The starting design was an antibody Fv set against a Rap1a immunity protein domain-containing protein from Gammaproteobacteria, with VH making nearly all of the contact.

Target sequence: MKKIMLIAVLCFSTPFVFASGHDLLDEEACKETKEGIGYFLGVADYLFKENEKNNTRMQTEEERKANEEELLGGAIAFSQLAANYSTVYEVWCKD

Starting design: VH: QVQLVQSGAEVKKPGSSVKVSCKASGYTIKYFAMHWVRQAPGQGLEWMGIIYPFFDEAYYNQRFKGRVTITADESTSTAYMELSSLRSEDTAVYYCARGSPAYGAILYWGQGTLVTVSS VL: DIVMTQTPLSLSVTPGQPASISCRSSQSLLDSNGNNALHWYLQKPGQSPQLLIYKASNRLSGVPDRFSGSGSGTDFTLKISRVEAEDVGVYYCMQTLQDPYTFGQGTKLEIK

Co-folded model of the target and the binder:
């Protein structure tokens, strides 16, 4: 189970609280964190590419802007999750 | 164009099961959560659960006590909700609905599927 | 579970007059990013629900500017500055802060 990823997705950005003098994450949690980074970047990339397609579709400017809002908003959200998880990995998984 | 098209209305006996399908088009279902929400006649909306197809993980409102199973099939772009041990109180319109990470909210809804449970 | 309480449950409005719908949650809906995980939906007669306002105050593209949302934490308001015939239906607030996601009871808006 990918508990750390599911918590972040459900809570929309729930980074681990880390105290100074703290233990590193165990091997399994670190693997899940790294896999999560890959997934968030993959979704962000997909959404950016869908917006490129959106810019070339036959549609009204109002329709184009509405689609762009969702696609870019999602791409930014997943890019932020990727950055947050990269910070967790750097702080708690690298020695 | 994101579109969610659900299977047709069903009439069921108490104690049986129903499986509602939700065919998605205009996006890749693997990357987005799908919710299921029901509405009894003349009543409000009730959240039943959610699936994250990328992880093949589903979470359910505990009110249904294991009677609900939510699945997704990427190869057919279709999500499913199965409700077992049907009771007359389960008579409702059942909606599939796609979440939007951009808004943190449900954005696209299927047309709804009426399930009538009667003897 | 987070309980969502809407008031009033029914509202009859003369066309052109304002309407206001309240939604109160049993606990704060502020998330760790400072957003309120509270959304407003309209279900017109015979239709599926449609999103109007997300994260308490953000109007979805294509929603008329006579709709506005406000509030934070536990108290939220949807306002319609001038009600039109097409605004008839049931309005729901919904929280997406935590599982299970929950809706208010709904507020039925009618034209008088």
């Amino acid at each position: 189970m990918k508990k750390i990823m599911l918590i972040a997705v459900l809570c929309f950005s729930t980074p681990f609280v880390f105290a100074s003098g703290h233990d590193l994450l165990d091997e399994e949690a670190c693997k899940e964190t790294k896999e999560g980074i890959g997934y968030f970047l993959g979704v962000a990339d997909y959404l950016f590419k869908e917006n490129e397609k959106n810019n070339t579709r036959m549609q009204t400017e109002e329709e184009r802007k509405a689609n762009e809002e969702e696609l870019l908003g999602g791409a930014i959200a997943f890019s932020q999750l990727a950055a947050n998880y990269s910070t967790v990995y750097e702080v708690w998984c690298k020695d | 164009q994101v579109q969610l098209v659900q299977s047709g209305a069903e009439v069921k006996k108490p104690g049986s099961s129903v499986k509602v399908s939700c065919k998605a088009s205009g996006y890749t279902i693997k990357y987005f959560a799908m919710h299921w929400v029901r509405q009894a006649p003349g009543q409000g909306l009730e959240w039943m659960g959610i699936i994250y197809p990328f992880f093949d993980e589903a979470y359910y409102n505990q009110r249904f006590k294991g009677r609900v199973t939510i699945t997704a099939d990427e190869s057919t772009s279709t999500a499913y909700m199965e409700l077992s041990s049907l009771r007359s109180e389960d008579t409702a319109v059942y909606y599939c609905a796609r979440g939007s990470p951009a808004y943190g909210a449900i954005l696209y809804w299927g047309q709804g599927t009426l399930v009538t449970v009667s003897s | 579970d987070i309980v969502m309480t809407q008031t009033p449950l029914s509202l009859s409005v003369t066309p052109g007059q304002p309407a206001s719908i309240s939604c109160r949650s049993s606990q704060s809906l502020l998330d760790s990013n400072g957003n309120n995980a509270l959304h407003w939906y309209l279900q017109k007669p015979g239709q599926s629900p449609q999103l109007l306002i997300y994260k308490a105050s953000n109007r979805l593209s294509g929603v008329p500017d006579r709709f506005s949302g406000s509030g934070s934490g536990t108290d939220f308001t949807l306002k319609i500055s001038r009600v039109e015939a097409e605004d008839v239906g049931v309005y729901y607030c919904m929280q997406t802060l935590q599982d299970p996601y929950t809706f208010g009871q709904g507020t039925k808006l009618e034209i008088k």

Numbering is sequential along each chain; binder residues carry VH or VL, and all others belong to the target. CDR-H3 gathered around target Glu70, which formed a salt bridge with VH Arg98 and hydrogen bonds with VH Ser100 and VH Tyr108. CDR-H1 lay along the helix bearing Tyr39, Val43 and Tyr46, while CDR-H2 covered Tyr39 and a hydrophobic stretch including Leu6, Val9 and Leu10. All structures and outcomes here were computed from predicted interfaces, and none was measured. Each variant was compared with the template, meaning the best design up to that point.

## Variant 1: VH 52

The swap VH p.Tyr52His left the ranking about the same. In CDR-H2, the tyrosine had rested against Val9 and Leu10, whereas the smaller, more polar histidine found no lasting partner. That packing apparently mattered little, and the template was retained.

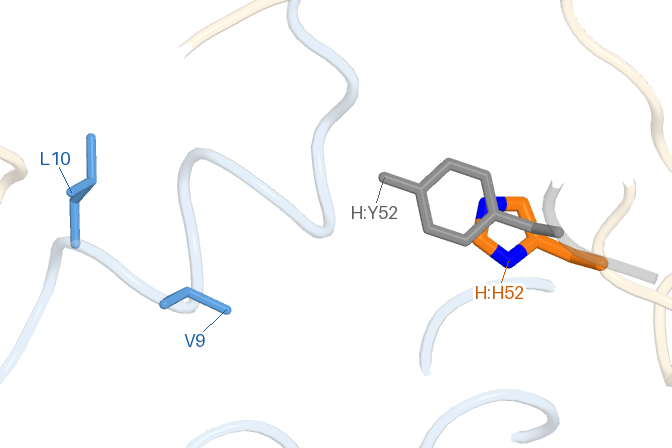
VH p.Tyr52His beside Val9 and Leu10, with the old side chain gray, the new one orange and target residues blue. Dashes in these pictures mark polar contacts in a single prediction; some don't hold up in repeat predictions, and the text doesn't count them.

## Variant 2: VH 102

VH p.Ala102Lys was disfavored by the calculation and dropped. The CDR-H3 alanine had fitted against Glu70 and Gly73; with lysine, the complex could not be placed reliably. Despite the acidic neighborhood, a long cationic side chain probably lacked room so close to the helix.

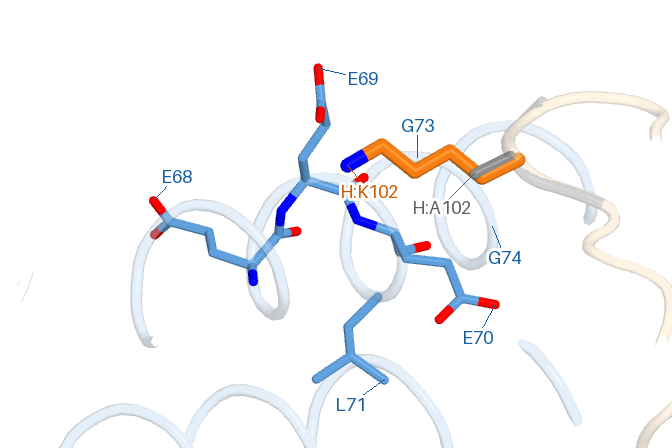
VH p.Ala102Lys laid onto the template's pose, near Glu69, Glu70, Gly73 and Gly74.

## Variant 3: VH 54

VH p.Phe54Tyr was predicted to boost binding and entered the template. Either ring at this CDR-H2 position leaned on Tyr39, and the added hydroxyl showed no hydrogen bond to the target. Nearby, VH Phe32 gained packing with Tyr46 while VH Tyr31 lost its packing with Tyr39, so the benefit may have been indirect.

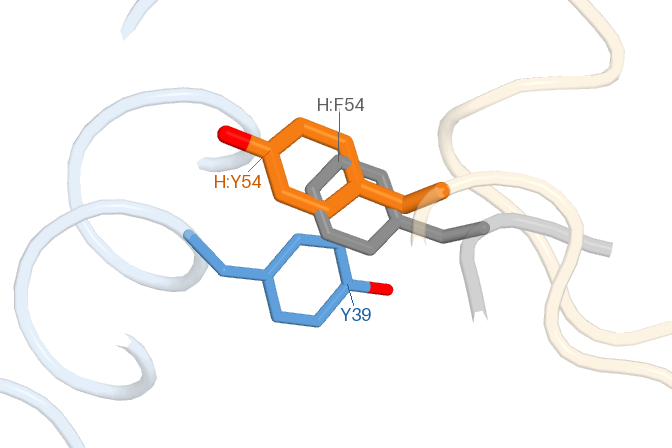
VH p.Phe54Tyr next to target Tyr39.

## Variant 4: VH 32, VH 59 and VL 101

Together, VH p.Phe32Tyr, VH p.Tyr59Leu and VL p.Tyr101Asp ranked worse and were discarded. VH Phe32 had pressed against Tyr46 and Leu47, which tyrosine only grazed, and VH Leu59 lost a faint contact with Leu6. In CDR-L3, VL Asp101 traded a hydrogen bond to the Leu10 backbone and packing with Phe12 for a salt bridge to Lys2. The pose also shifted, and no single swap could be blamed.

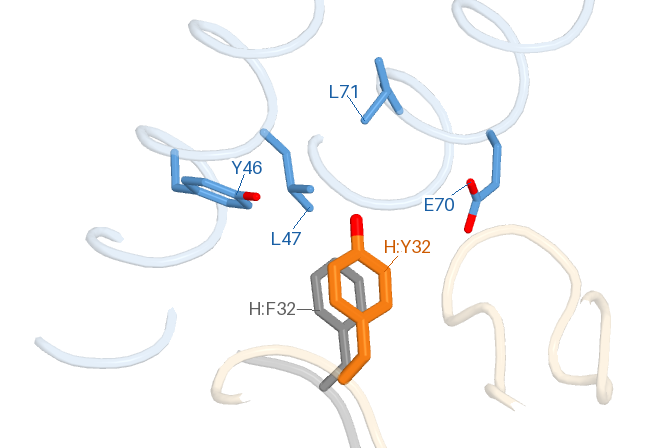
VH p.Phe32Tyr with Tyr46, Leu47, Glu70 and Leu71.

## Variant 5: VH 98

With VH p.Arg98His, the design was expected to be a far weaker binder, so the template stood. Arginine had paired with Glu70 from the base of CDR-H3, but histidine yielded no trustworthy pose. Being shorter and mostly uncharged, it probably could not replace that salt bridge.

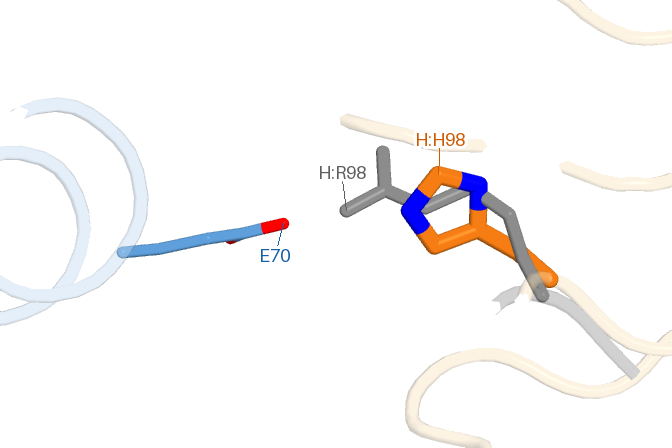
VH p.Arg98His and target Glu70.

## Variant 6: VH 98, VH 103 and VL 97

The calculation strongly disfavored the combination of VH p.Arg98Pro, VH p.Tyr103Lys and VL p.Leu97Asp, and none was kept. VH Tyr103 had hydrogen-bonded to Glu69 and lain across it and Glu70, while VL Leu97 had no regular contact. The new pose was uncertain. Losing the arginine's salt bridge could have sufficed, given variant 5, though the other swaps may have contributed.

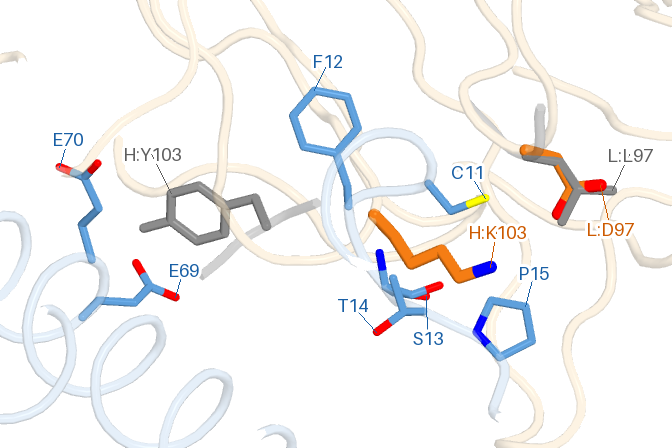
VH p.Tyr103Lys and VL p.Leu97Asp laid onto the template's pose, with Glu69, Glu70 and Cys11 through Pro15.

## Variant 7: VH 59

Alone, VH p.Tyr59Leu made little difference to predicted binding and was not adopted. A glancing contact between this CDR-H2 position and Leu6 gave way to an equally faint one with Met1. This suggested that variant 4 had suffered from its other swaps, or from the combination.

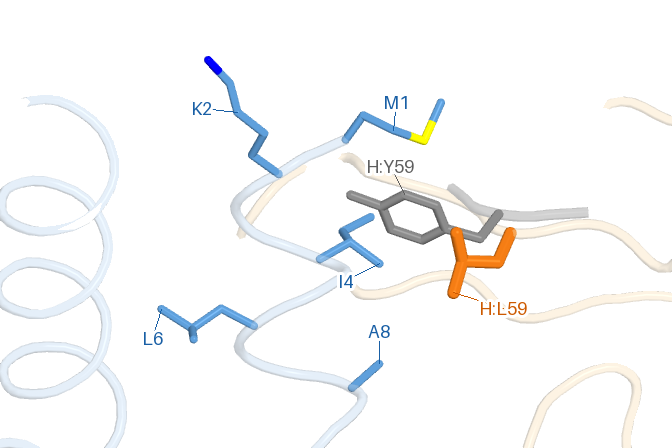
VH p.Tyr59Leu near Met1, Ile4 and Leu6.

## Variant 8: VH 102, VH 105 and VL 31

VH p.Ala102Asn, VH p.Ala105Met and VL p.Asp31Leu were jointly predicted to diminish binding and were set aside. VH Asn102 stayed against Glu70 and Gly73 and added a hydrogen bond to the Glu69 backbone, but VH Tyr103 let go of Glu69 and VH Ser100 lost packing with Glu70. VH Met105 gave up a light touch on Phe12, while VL Leu31 settled more fully against Ser13. The new hydrogen bond thus came alongside losses among its neighbors, possibly through crowding.

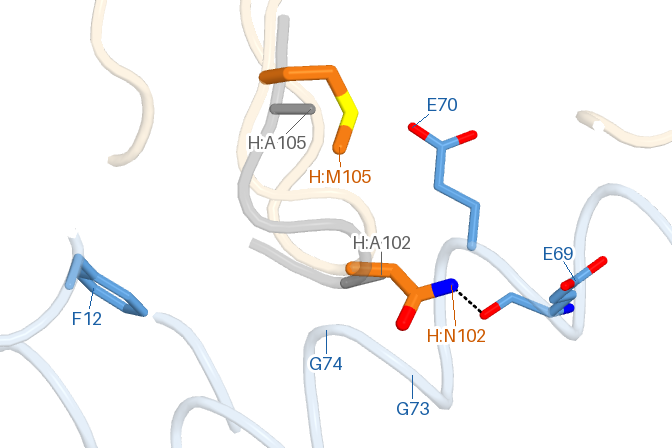
VH p.Ala102Asn and VH p.Ala105Met with Phe12, Glu69, Glu70 and Gly73.

## Variant 9: VH 102

VH p.Ala102Gly ranked far worse, and alanine stayed. The swap removed the methyl group beside Glu70 and Gly73, and no dependable pose emerged. Glycine may have left a gap or loosened the loop. Taken with the larger replacements, this suggested a space closely matched to alanine.

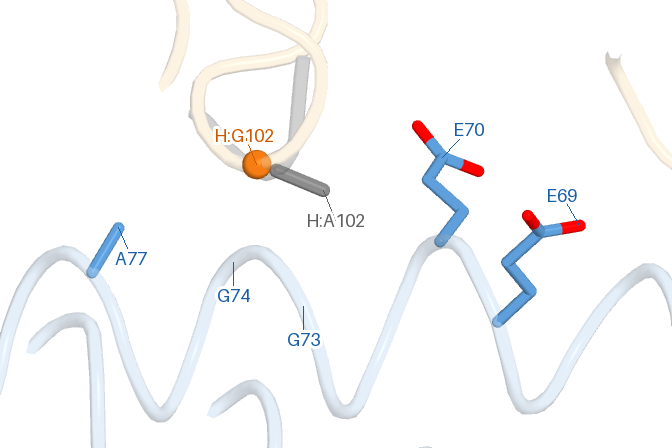
VH p.Ala102Gly near Glu70, Gly73, Gly74 and Ala77.

## Variant 10: VH 27, VH 28 and VL 99

The set VH p.Tyr27His, VH p.Thr28Asn and VL p.Asp99Thr was favored by the calculation, and all three were carried forward. In CDR-H1, VH His27 skimmed Tyr46 as tyrosine had. VH Asn28 kept the backbone hydrogen bond and packing with Tyr46 but lost threonine's side-chain hydrogen bond. Neither residue at VL 99 engaged the target consistently. VH Tyr31 gained contact with Gly42, while its backbone hydrogen bond to Tyr39 disappeared, as did the bond from VH Tyr108 to Glu70. These contacts did not explain the gain, and no swap was tested alone.

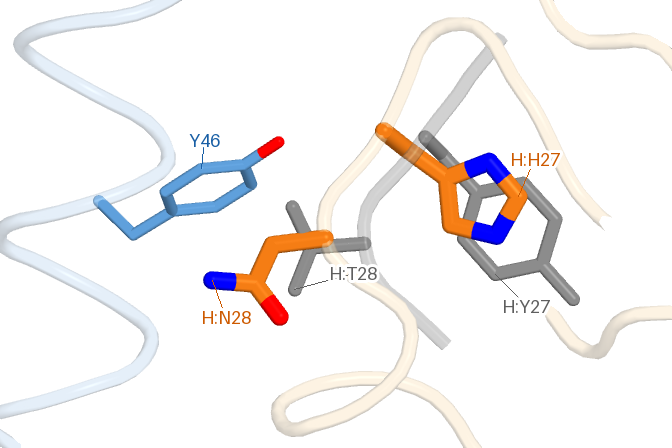
VH p.Thr28Asn and VH p.Tyr27His beside Tyr46.

## Variant 11: VH 54

The reversal VH p.Tyr54Phe gave a design expected to be a weaker binder, so tyrosine remained. Both rings again met Tyr39. The preference for the hydroxyl had now held in two backgrounds, although the contacts offered no clear reason.

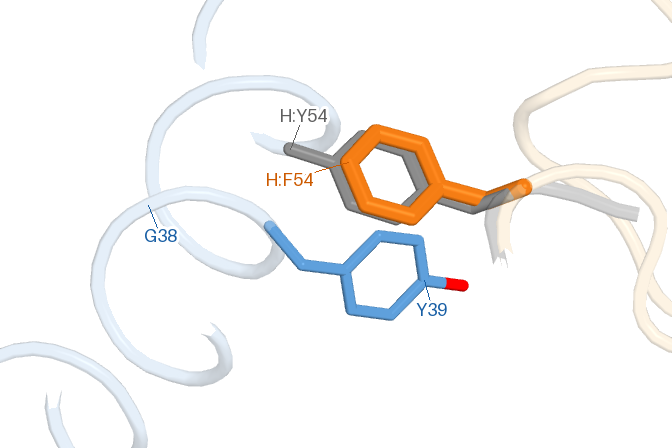
VH p.Tyr54Phe with Gly38 and Tyr39.

## Variant 12: VL 32

The calculation was largely indifferent to VL p.Ser32Glu, and the template was unchanged. The CDR-L1 serine had hydrogen-bonded to the Thr14 backbone; glutamate instead bonded to Ser13 and reached Phe16. This target loop seemed to accommodate either polar partner.

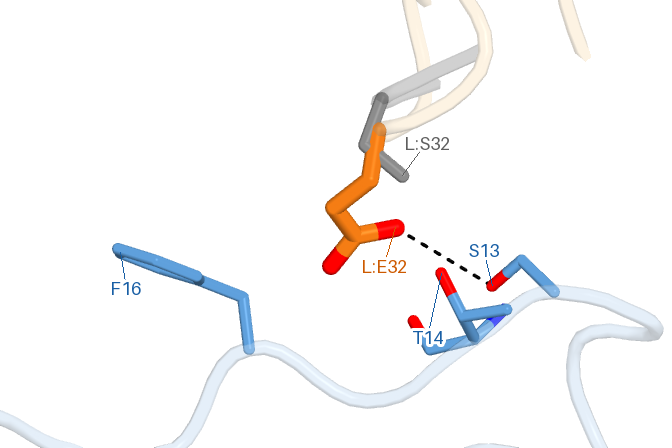
VL p.Ser32Glu alongside Ser13, Thr14 and Phe16.

## Variant 13: VH 52

VH p.Tyr52Val ranked about level with the template and was not kept. Packing moved from Leu10 to Tyr39, and the hydrogen bonds of VH Tyr31 to Tyr39 and VH Tyr108 to Glu70 returned. As with histidine, the position appeared tolerant.

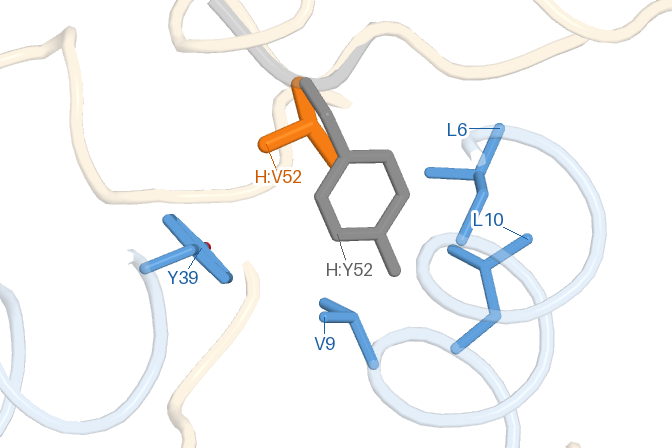
VH p.Tyr52Val among Leu6, Val9, Leu10 and Tyr39.

## Variant 14: VL 31

VL p.Asp31Gln was predicted to diminish binding and was left behind. The CDR-L1 aspartate had sat against Ser13, whereas glutamine hydrogen-bonded to the Cys11 backbone, and VH Tyr52 picked up Leu6. Aspartate's short reach or charge may have suited this loop, a reading compatible with the leucine in variant 8.

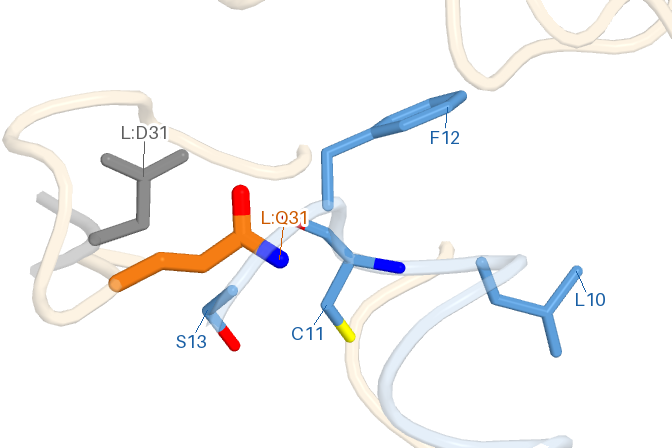
VL p.Asp31Gln beside Leu10, Cys11, Phe12 and Ser13.

## Variant 15: VH 33

With VH p.Ala33Thr, the design was expected to be a stronger binder and became the template. Neither residue at this CDR-H1 position made persistent contact with the target, but VH Pro101 gained packing with Leu47. The larger, branched threonine may have helped position CDR-H3.

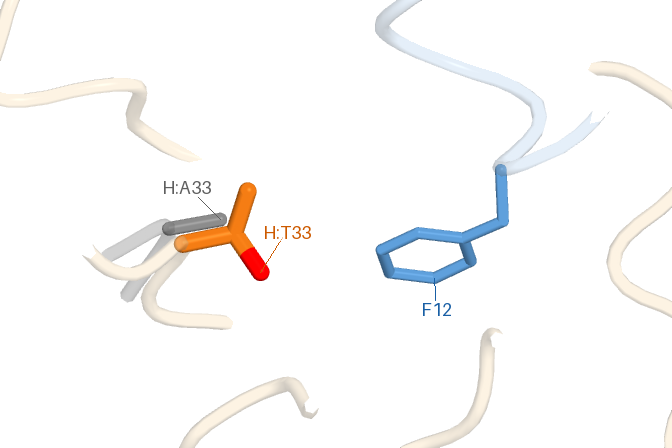
VH p.Ala33Thr shown with target Phe12.

## Variant 16: VH 32, VH 55 and VL 101

Combining VH p.Phe32Leu, VH p.Phe55Arg and VL p.Tyr101Ala ranked far worse, leaving the template in place. VH Phe32 had covered Tyr46 and Leu47, VH Phe55 had met Tyr39, and VL Tyr101 had held Leu10 through packing and a hydrogen bond to its backbone. Without these rings, the placement was unreliable. Lost aromatic surface was a plausible cause, though the individual costs were unknown.

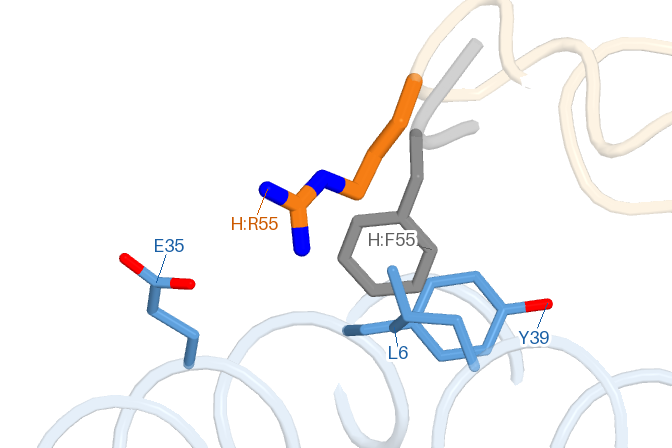
VH p.Phe55Arg near Leu6, Glu35 and Tyr39.

## What the predictions favored

The best design was variant 15, which ranked far better than the start. It carried VH p.Tyr27His, VH p.Thr28Asn, VH p.Ala33Thr, VH p.Phe54Tyr and VL p.Asp99Thr.

Final design: VH: QVQLVQSGAEVKKPGSSVKVSCKASGHNIKYFTMHWVRQAPGQGLEWMGIIYPYFDEAYYNQRFKGRVTITADESTSTAYMELSSLRSEDTAVYYCARGSPAYGAILYWGQGTLVTVSS VL: DIVMTQTPLSLSVTPGQPASISCRSSQSLLDSNGNNALHWYLQKPGQSPQLLIYKASNRLSGVPDRFSGSGSGTDFTLKISRVEAEDVGVYYCMQTLQTPYTFGQGTKLEIK

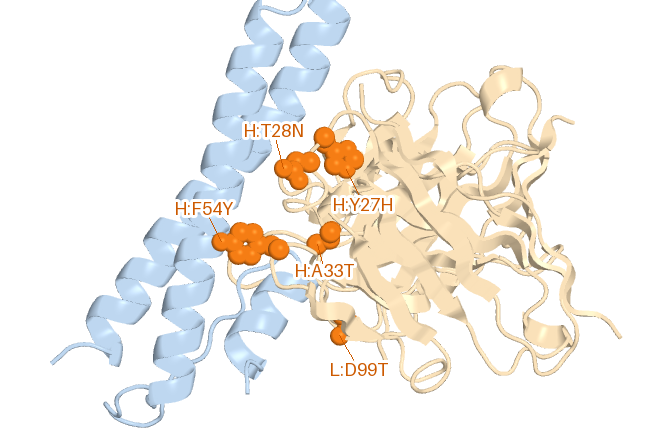
The whole final complex, with the target pale blue, the binder pale orange and side chains differing from the start as orange spheres.

Around target Glu69, Glu70 and Gly73, the predictions favored a long cationic arginine at VH 98 and a compact alanine at VH 102, accompanied by hydrogen bonds from VH Ser100 and VH Tyr103. Along the helix from Tyr39 to Leu47, they favored tyrosine over phenylalanine at VH 54, with threonine at VH 33 apparently helping indirectly. Aromatic rings at VH 32, VH 55 and VL 101 were supported only by grouped swaps, as was the trio of VH His27, VH Asn28 and VL Thr99, the last of which touched Leu10 in the final model. Beside Ser13, aspartate was preferred at VL 31.

VH 52, VH 59 and VL 32 tolerated the single swaps tried. The predictions argued against removing the charged partner of Glu70, enlarging or shrinking VH Ala102, stripping several aromatic contacts at once, or accepting a swap merely because it added a hydrogen bond or salt bridge.